The starting design is a 72-residue helical minibinder set against a plasmid segregation protein from Gammaproteobacteria.

Target sequence: MPESIPAGYEVLQELDELDSLLIIDLGGTTLDISQVMGKLSGISKIYGDSSLGVSLVTSAVKDTLSLARTKGSSYLADDIIIHKKDNNYLKQRINDENKISIVTEAMNEALRKLEQRVLNTLNEFSGYTHVMVIGGGAELICDTVKKNTQIRNERFFKTNNSQYDLVNGMYLIGN

Starting binder sequence: NSSERLAREVEELIKEAGEVLDYASPEEAAEIYALAILIYRSLRNGDPEATRELMEQLRELIRRIRERARRQ

Modelled complex:
Amino acid sequence: MPESIPAGYEVLQELDELDSLLIIDLGGTTLDISQVMGKLSGISKIYGDSSLGVSLVTSAVKDTLSLARTKGSSYLADDIIIHKKDNNYLKQRINDENKISIVTEAMNEALRKLEQRVLNTLNEFSGYTHVMVIGGGAELICDTVKKNTQIRNERFFKTNNSQYDLVNGMYLIGN
Amino acid sequence: NSSERLAREVEELIKEAGEVLDYASPEEAAEIYALAILIYRSLRNGDPEATRELMEQLRELIRRIRERARRQ
């Protein structure tokens, strides 16, 4: 039986009133950020942006695949993003080898823009002691967020397991 | 107005949830925080139906924790 509560969420029981957790949820089309005080003594800030998500990178890759004579789907675009550093994989999946660089350049530029917008949003938050990065896009931004927040390793948590995404709270509770 | 009434109901429920956290298991504490975040998110998104559904889930969790605490 899978764990009904995501790994890393156990920290929530340990937070005291002086602790606060910054939860960064990057999905396909949304960025949601919440700052929650320990013992539910407050939820100090909630931010949402429904125009900012992983799909910005997916769309950039998908749009450029046709320039490389490759019929692109969102699934293929996402696989290319996952395997972006595997040159053999890219050669296998992108028909015009001379155009691989156009695809990867578009992908990296979209990722850079996504990361910068996330970091700009994070500048609006302060005083947190713990950070959690969740959602399907967590792997894409996790390292950049960790570097920017400078939170100790033991206070930094990451998960992109779709089985326990806070956006899908009904799934967690209905388990 | 109705949106102001819902926000006050949420605030009161979150205070209730905070009161039972000391009696919650680690799993229950995580569910309480998750529900609280989802409730505020749905409230901010202007979705009162989702908000009320999540509130009912949190109320049931609080009720179970309180019942267990009384037996101890």
């Amino acid at each position: 039986m899978p764990e009904s509560i995501p790994a890393g969420y156990e920290v929530l029981q340990e937070l005291d009133e002086l602790d606060s957790l910054l939860i960064i949820d990057l999905g396909g089309t949304t960025l949601d950020i919440s700052q929650v005080m320990g013992k539910l003594s407050g939820i100090s800030k909630i931010y949402g942006d429904s125009s900012l998500g992983v799909s910005l990178v997916t769309s950039a890759v998908k749009d450029t695949l046709s320039l490389a004579r490759t019929k692109g789907s969102s699934y293929l675009a996402d696989d290319i993003i996952i395997h972006k550093k595997d040159n053999n994989y890219l050669k296998q999946r992108i028909n015009d080898e001379n155009k691989i660089s156009i695809v990867t350049e578009a992908m990296n530029e979209a990722l850079r823009k996504l990361e910068q917008r996330v970091l700009n949003t994070l500048n609006e938050f302060s005083g947190y002691t713990h950070v959690m990065v969740i959602g399907g896009g967590a792997e894409l931004i996790c390292d950049t967020v960790k570097k920017n927040t400078q939170i100790r390793n033991e206070r930094f948590f990451k998960t992109n397991n779709s089985q326990y995404d806070l956006v899908n709270g009904m799934y967690l509770i209905g388990n | 107005n109705s949106s102001e009434r819902l926000a006050r109901e949420v605030e009161e429920l979150i205070k209730e949830a905070g009161e039972v956290l000391d009696y919650a298991s680690p799993e229950e504490a995580a569910e309480i925080y998750a529900l609280a975040i989802l409730i505020y998110r749905s409230l901010r998104n202007g979705d009162p139906e989702a908000t009320r559904e999540l509130m009912e889930q949190l109320r049931e969790l609080i009720r179970r924790i309180r019942e267990r605490a009384r037996r101890q």

Helix 2 of the binder supplies most of the interface. Its Y33 lies against target L12, V36 and L40 and hydrogen-bonds to the backbone of K39, its I37 rests on target S34 and V36, and its R41 forms salt bridges with target D25 and D32. From helix 1, D22 pairs with target K39. All structures here are computed, and every effect on binding is a judgment from the modelled interface, not a measurement.

The first step, E27L+A36M, alters binder residues that touch target I5 and L40, respectively. With these mutations, the predicted association seems to deteriorate. The binder no longer has a reliable placement, so neither mutation can be singled out.

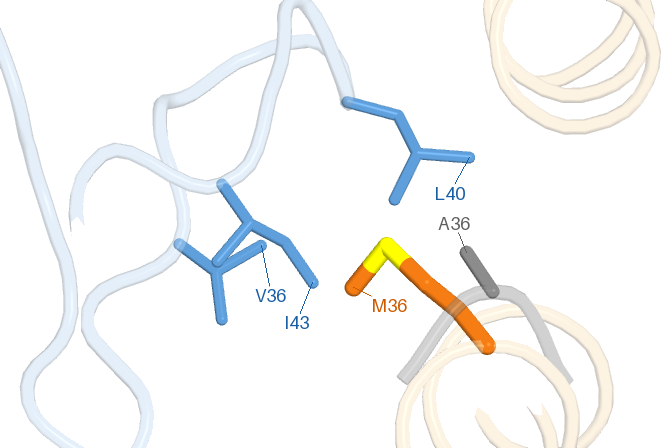
A36M beside target V36, L40 and I43, with the old side chain gray, the new one orange and target residues blue. Each close-up shows one of several predicted models, with close polar atoms joined by dashes; some don't hold up in repeat predictions, and the text doesn't count them.

A17D+Y33E+L35K replaces the tyrosine lying on target L12, V36 and L40, along with A17, which grazes L40, and L35, which has no regular partner. The mutant is predicted to bind far less avidly than the running best. No dependable pose emerges, plausibly because a carboxylate is costly to bury among nonpolar side chains.

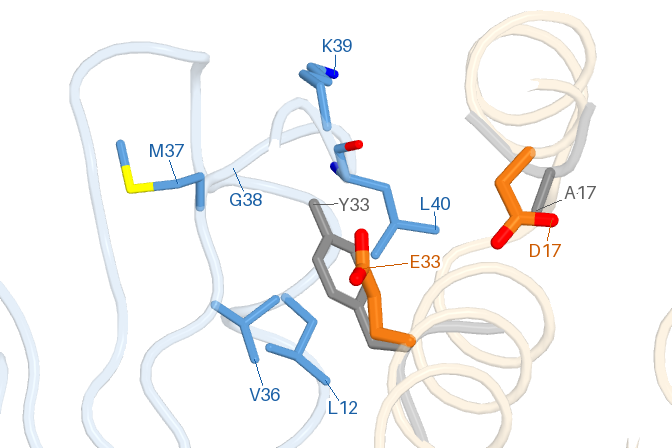
Y33E and A17D, laid onto the earlier design's pose, near target L12, V36, K39 and L40.

D22E+P26K+A36Y changes the binder's partners for target K39, Q13 and L40. Predicted binding is down against the running best. The placement is uncertain, though the tyrosine may crowd a space that alanine fitted.

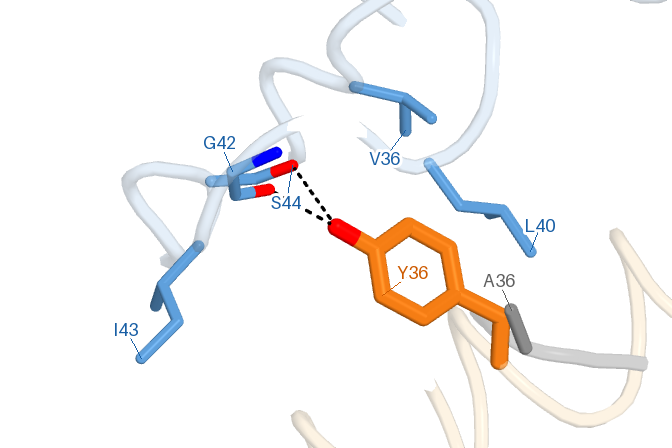
A36Y with target V36, L40 and I43.

D22E+P26D+E31R again alters the partners of target K39 and Q13, together with E31, which brushes target L172. The variant is expected to reduce affinity. R31 reaches target M170, but E22 loses the salt bridge and D26 only skims Q13. Keeping the charge at position 22 is apparently not enough in this combination.

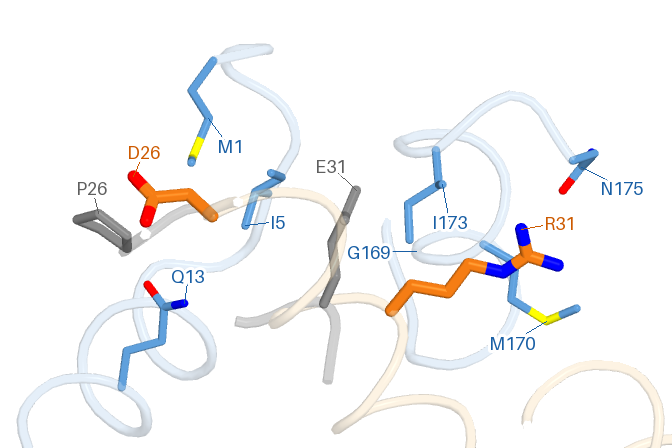
P26D and E31R with target Q13 and M170.

A24Y+S25H+A29N enlarges three binder residues around target Q13: A24 bonds to it through the backbone, S25 grazes it and A29 rests against it. The modelled association seems to weaken. Without a trustworthy pose, crowding around Q13 is only a possible explanation.

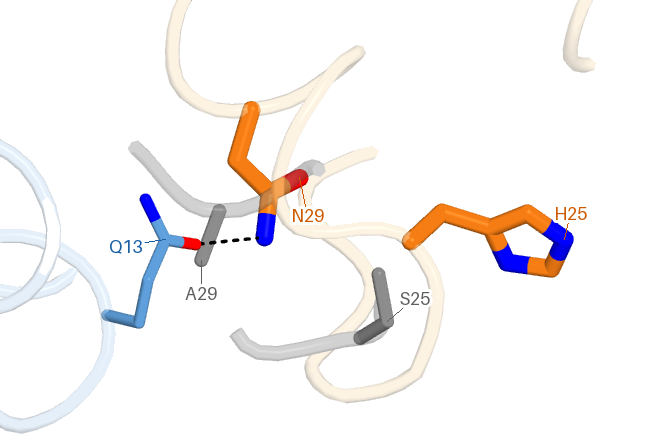
A29N and S25H beside target Q13.

E27L+A36L+R41K changes the contacts with target I5 and L40 and the arginine bridging target D25 and D32. This mutant should, by prediction, bind much less avidly than the running best. Lysine keeps the charge, but the complex is too poorly defined to show which mutation does the damage.

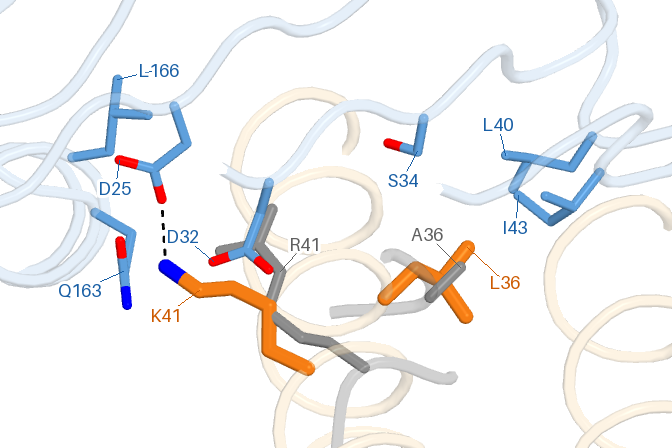
R41K and A36L with target D25, D32 and L40.

A17L+S25T+L38I involves peripheral binder residues: A17 brushes target L40, S25 brushes Q13, and L38 makes no consistent contact. Computed binding falls relative to the running best. The pose becomes uncertain, which these slight contacts do not explain.

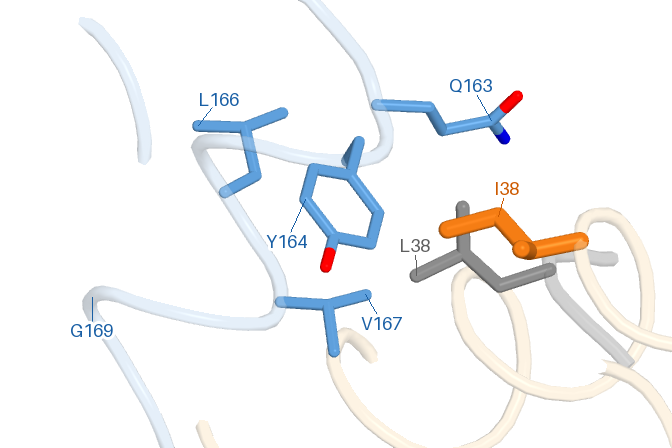
L38I near target Y164, L166 and V167.

I14F+S25N+Y33F+I37D alters two light contacts, with target L40 and Q13, and two central ones, Y33 on the L12, V36 and L40 patch and I37 on S34 and V36. The predicted result is a large loss of affinity. No reliable placement remains. Charge at the nonpolar position 37 and removal of the tyrosine hydroxyl are both plausible causes.

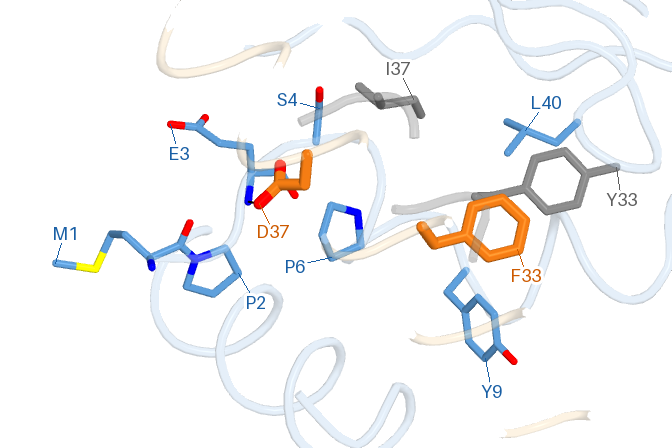
Y33F and I37D, with target residues including P6, Y9 and L40.

I32A+Y40A+N45R trims I32, which grazes target L40, and Y40, which lies on target I43 and I46, and replaces N45, which has no steady partner. The predicted association seems to improve, and this variant becomes the running best. Both alanines keep their predecessors' contacts, while R45 forms a salt bridge with target D32. The added charge pair is a likely contributor, although it is not tested alone.

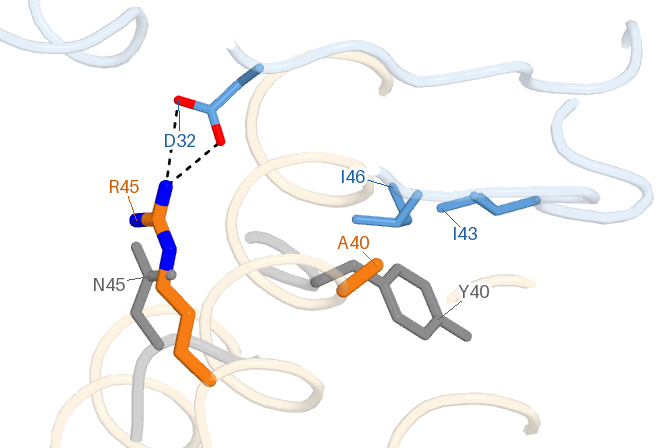
Y40A and N45R with target D32, I43 and I46.

A29Y+A36R enlarges two binder alanines that face target Q13 and L40. The mutant is expected to bind far less avidly than the running best. Y29 adds target L12 and R36 adds G42 and I43, but binder I14, D22 and A24 lose their holds on target L40, K39 and Q13. The extra bulk seems to push helix 1 and the following loop away.

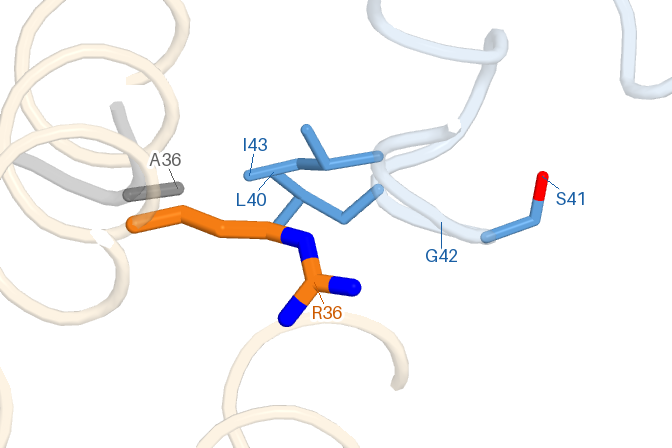
A36R with target L40, G42 and I43.

A34I+I37V+L38R+E49A changes A34, which touches target I173, I37, which sits on I23, S34 and V36, L38, which skims M170, and the unengaged E49. Predicted binding is up, and all four mutations are carried forward. The binder shifts: I34 meets target M132 and I134, V37 keeps the same three partners, and R38 pairs with target D25. Binder A29 and Y33 gain target L12 and L21, while I14 and A40 loosen. Better nonpolar filling and the new salt bridge probably outweigh those losses.

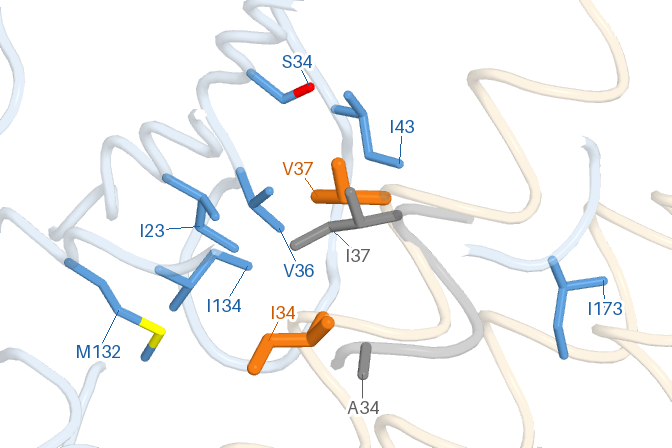
I37V and A34I with target I23, S34, V36, M132 and I134.

S25E+R41N replaces a serine grazing target Q13 and the arginine that pairs with target D25 and D32. The variant is predicted to enhance affinity and becomes the running best. E25 remains marginal, while N41 lies against D32 and hydrogen-bonds to target S34. As the pose shifts, binder R44 gains a salt bridge with D32 and contact with I46. With R38 and R45 already serving the aspartates, a shorter, neutral residue may leave room for R44.

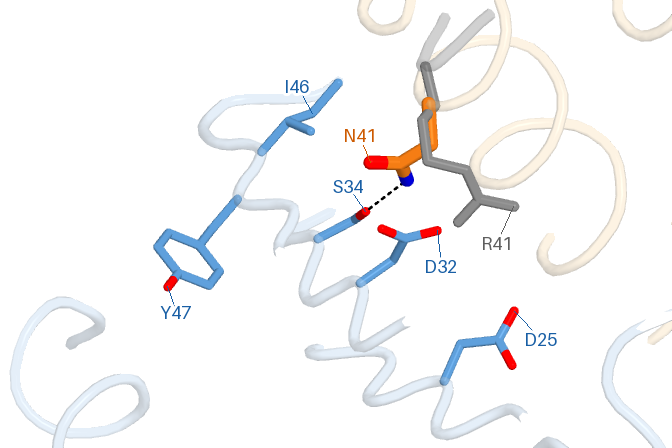
R41N with target D25, D32 and S34.

R38Y+A40T removes the arginine that pairs with target D25 and rests on Y171, and enlarges an alanine now only brushing target I43 and I46. The modelled association seems to deteriorate. Y38 hydrogen-bonds to D25 and touches I134, and T40 meets I43, but binder V37 loses target I23 and V36, and N41 loses D32. The new contacts apparently repay neither the salt bridge nor the disturbed packing.

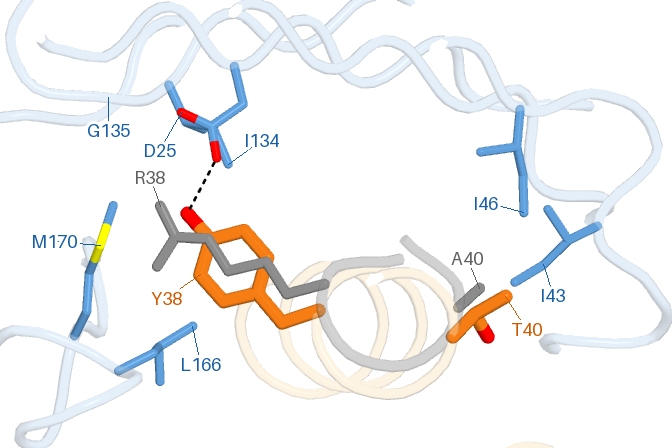
R38Y and A40T with target D25, I43 and I134.

V10I+E27F+N41R changes the unengaged V10, E27 on target Y9, and N41 on target D32 and S34. The mutant is predicted to bind less avidly than the running best. F27 adds target Q163 and Y164, and R41 regains both aspartates, but binder R44 loses its salt bridge. This fits competition between arginines for D32, though the phenylalanine could also be responsible.

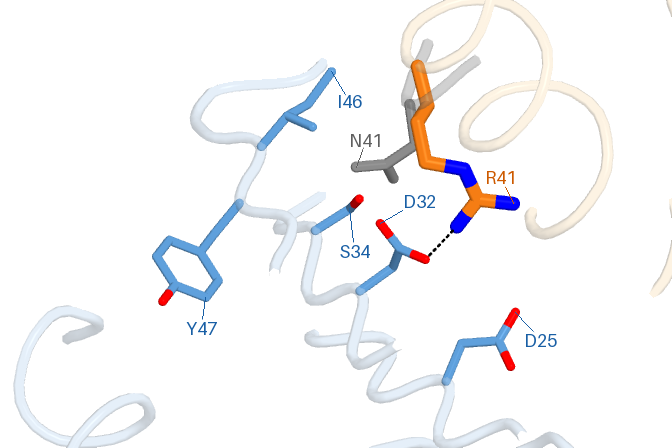
N41R with target D25, D32 and S34.

I14M+P26V+I34L+R45A alters I14, which skims target L40 and I43, P26 on Y9, E10 and Q13, I34 on M132, I134 and Y164, and R45, a partner of D32. Computed binding drops sharply against the running best. L34 trades its patch for target I23, V26 loses Q13, and A45 contacts nothing consistently. Binder V37, R38 and N41 also lose interactions, despite gains by E31 and Y33. Side-chain shape at position 34 may matter as much as hydrophobicity, but the lost charge confounds the comparison.

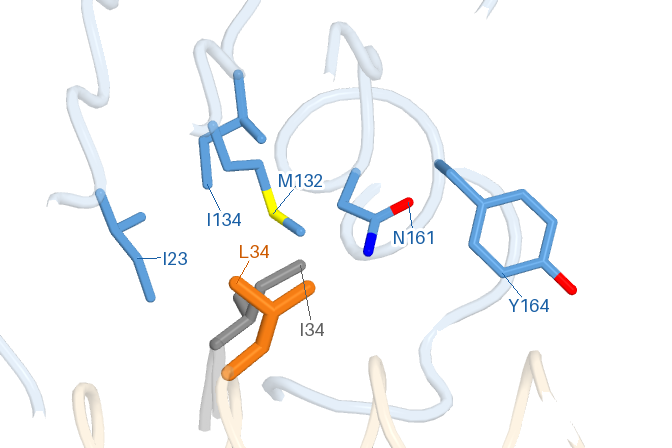
I34L with target I23, M132, I134 and Y164.

Y33I+A36V replaces the tyrosine, now spanning target L15, L21, V36 and L40 and bonded to the K39 backbone, and an alanine grazing L40 and I43. The variant is expected to reduce affinity. Binder V36 meets target L40 and binder L21 gains a backbone bond to Q13, but I33 reaches only L12 and L40, and binder V37 loses target V36. Isoleucine probably lacks the reach of the ring, and its side chain cannot hydrogen-bond.

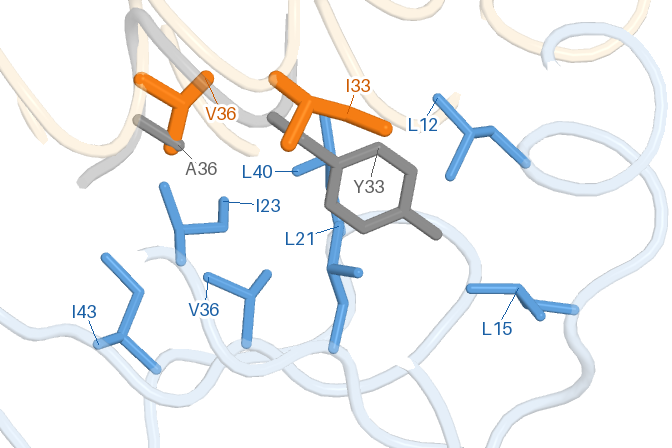
Y33I and A36V with target L12, L15, L21, V36 and L40.

L21M+D22K+R44A+R45E changes binder L21, on target K39 and L40, and three residues in salt bridges: D22 with K39, and R44 and R45 with D32. The predicted association seems to weaken. M21 lies on target Q13 and L40, all three bridges vanish, and binder A24 loses its bond to Q13. E45 now sits close to the like-charged D32, so poorer charge matching is a likely cause.

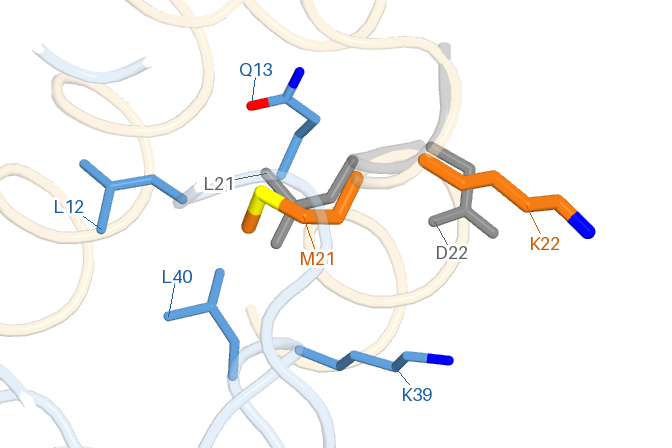
L21M and D22K with target Q13, K39 and L40.

Y33M+Q57H replaces the same tyrosine, with its four nonpolar partners and backbone bond, and a helix 3 glutamine that brushes target N168. The mutant is predicted to bind less avidly than the running best. H57 has no regular partner, and M33 repeats the pattern of isoleucine, touching only target L12 and L40 while binder V37 loses target V36. The repetition suggests that hydrophobicity alone cannot replace this tyrosine.

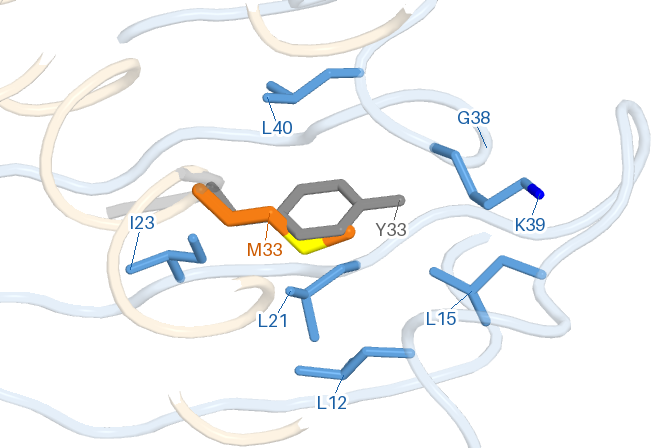
Y33M with target L12, L15, L21, K39 and L40.

The best design overall combines I32A+Y40A+N45R, A34I+I37V+L38R+E49A and S25E+R41N. It is predicted to bind far better than the start, with a confidently modelled interface.

Final binder sequence: NSSERLAREVEELIKEAGEVLDYAEPEEAAEAYILAVRIANSLRRGDPAATRELMEQLRELIRRIRERARRQ

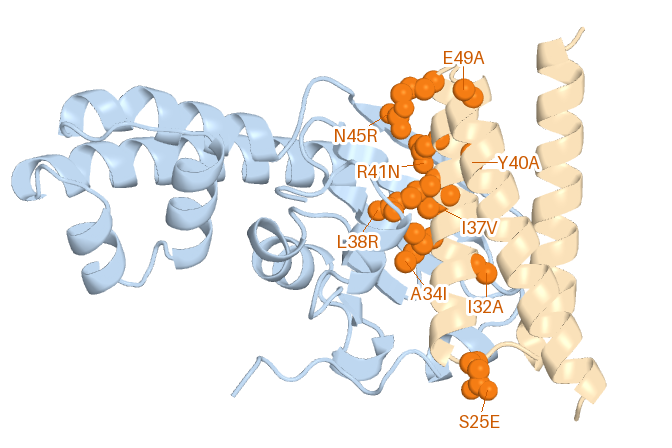
The final complex, with the target pale blue, the binder pale orange and side chains that differ from the start as orange spheres.

For this target, the predictions favor a helix with a nonpolar center and basic residues toward one end. The center has tyrosine at binder position 33, covering target L15, L21, V36 and L40 and bonding to the K39 backbone, isoleucine at 34 against M132, I134 and Y164, and valine at 37 on I23, S34 and V36. Arginines at 38, 44 and 45 answer target D25 and D32, with a neutral asparagine at 41 bonding to S34. At the other end, binder D22 pairs with target K39, while P26 and alanines at 24 and 29 fit around Q13.

The predictions disfavor acidic residues at 33 or 37, any tested replacement of Y33, extra bulk at 29 or 36, and reversed charges opposite target K39 or D32. They also disfavor new contacts gained at the expense of established ones. Because every step changes several residues, these preferences are inferences from combinations.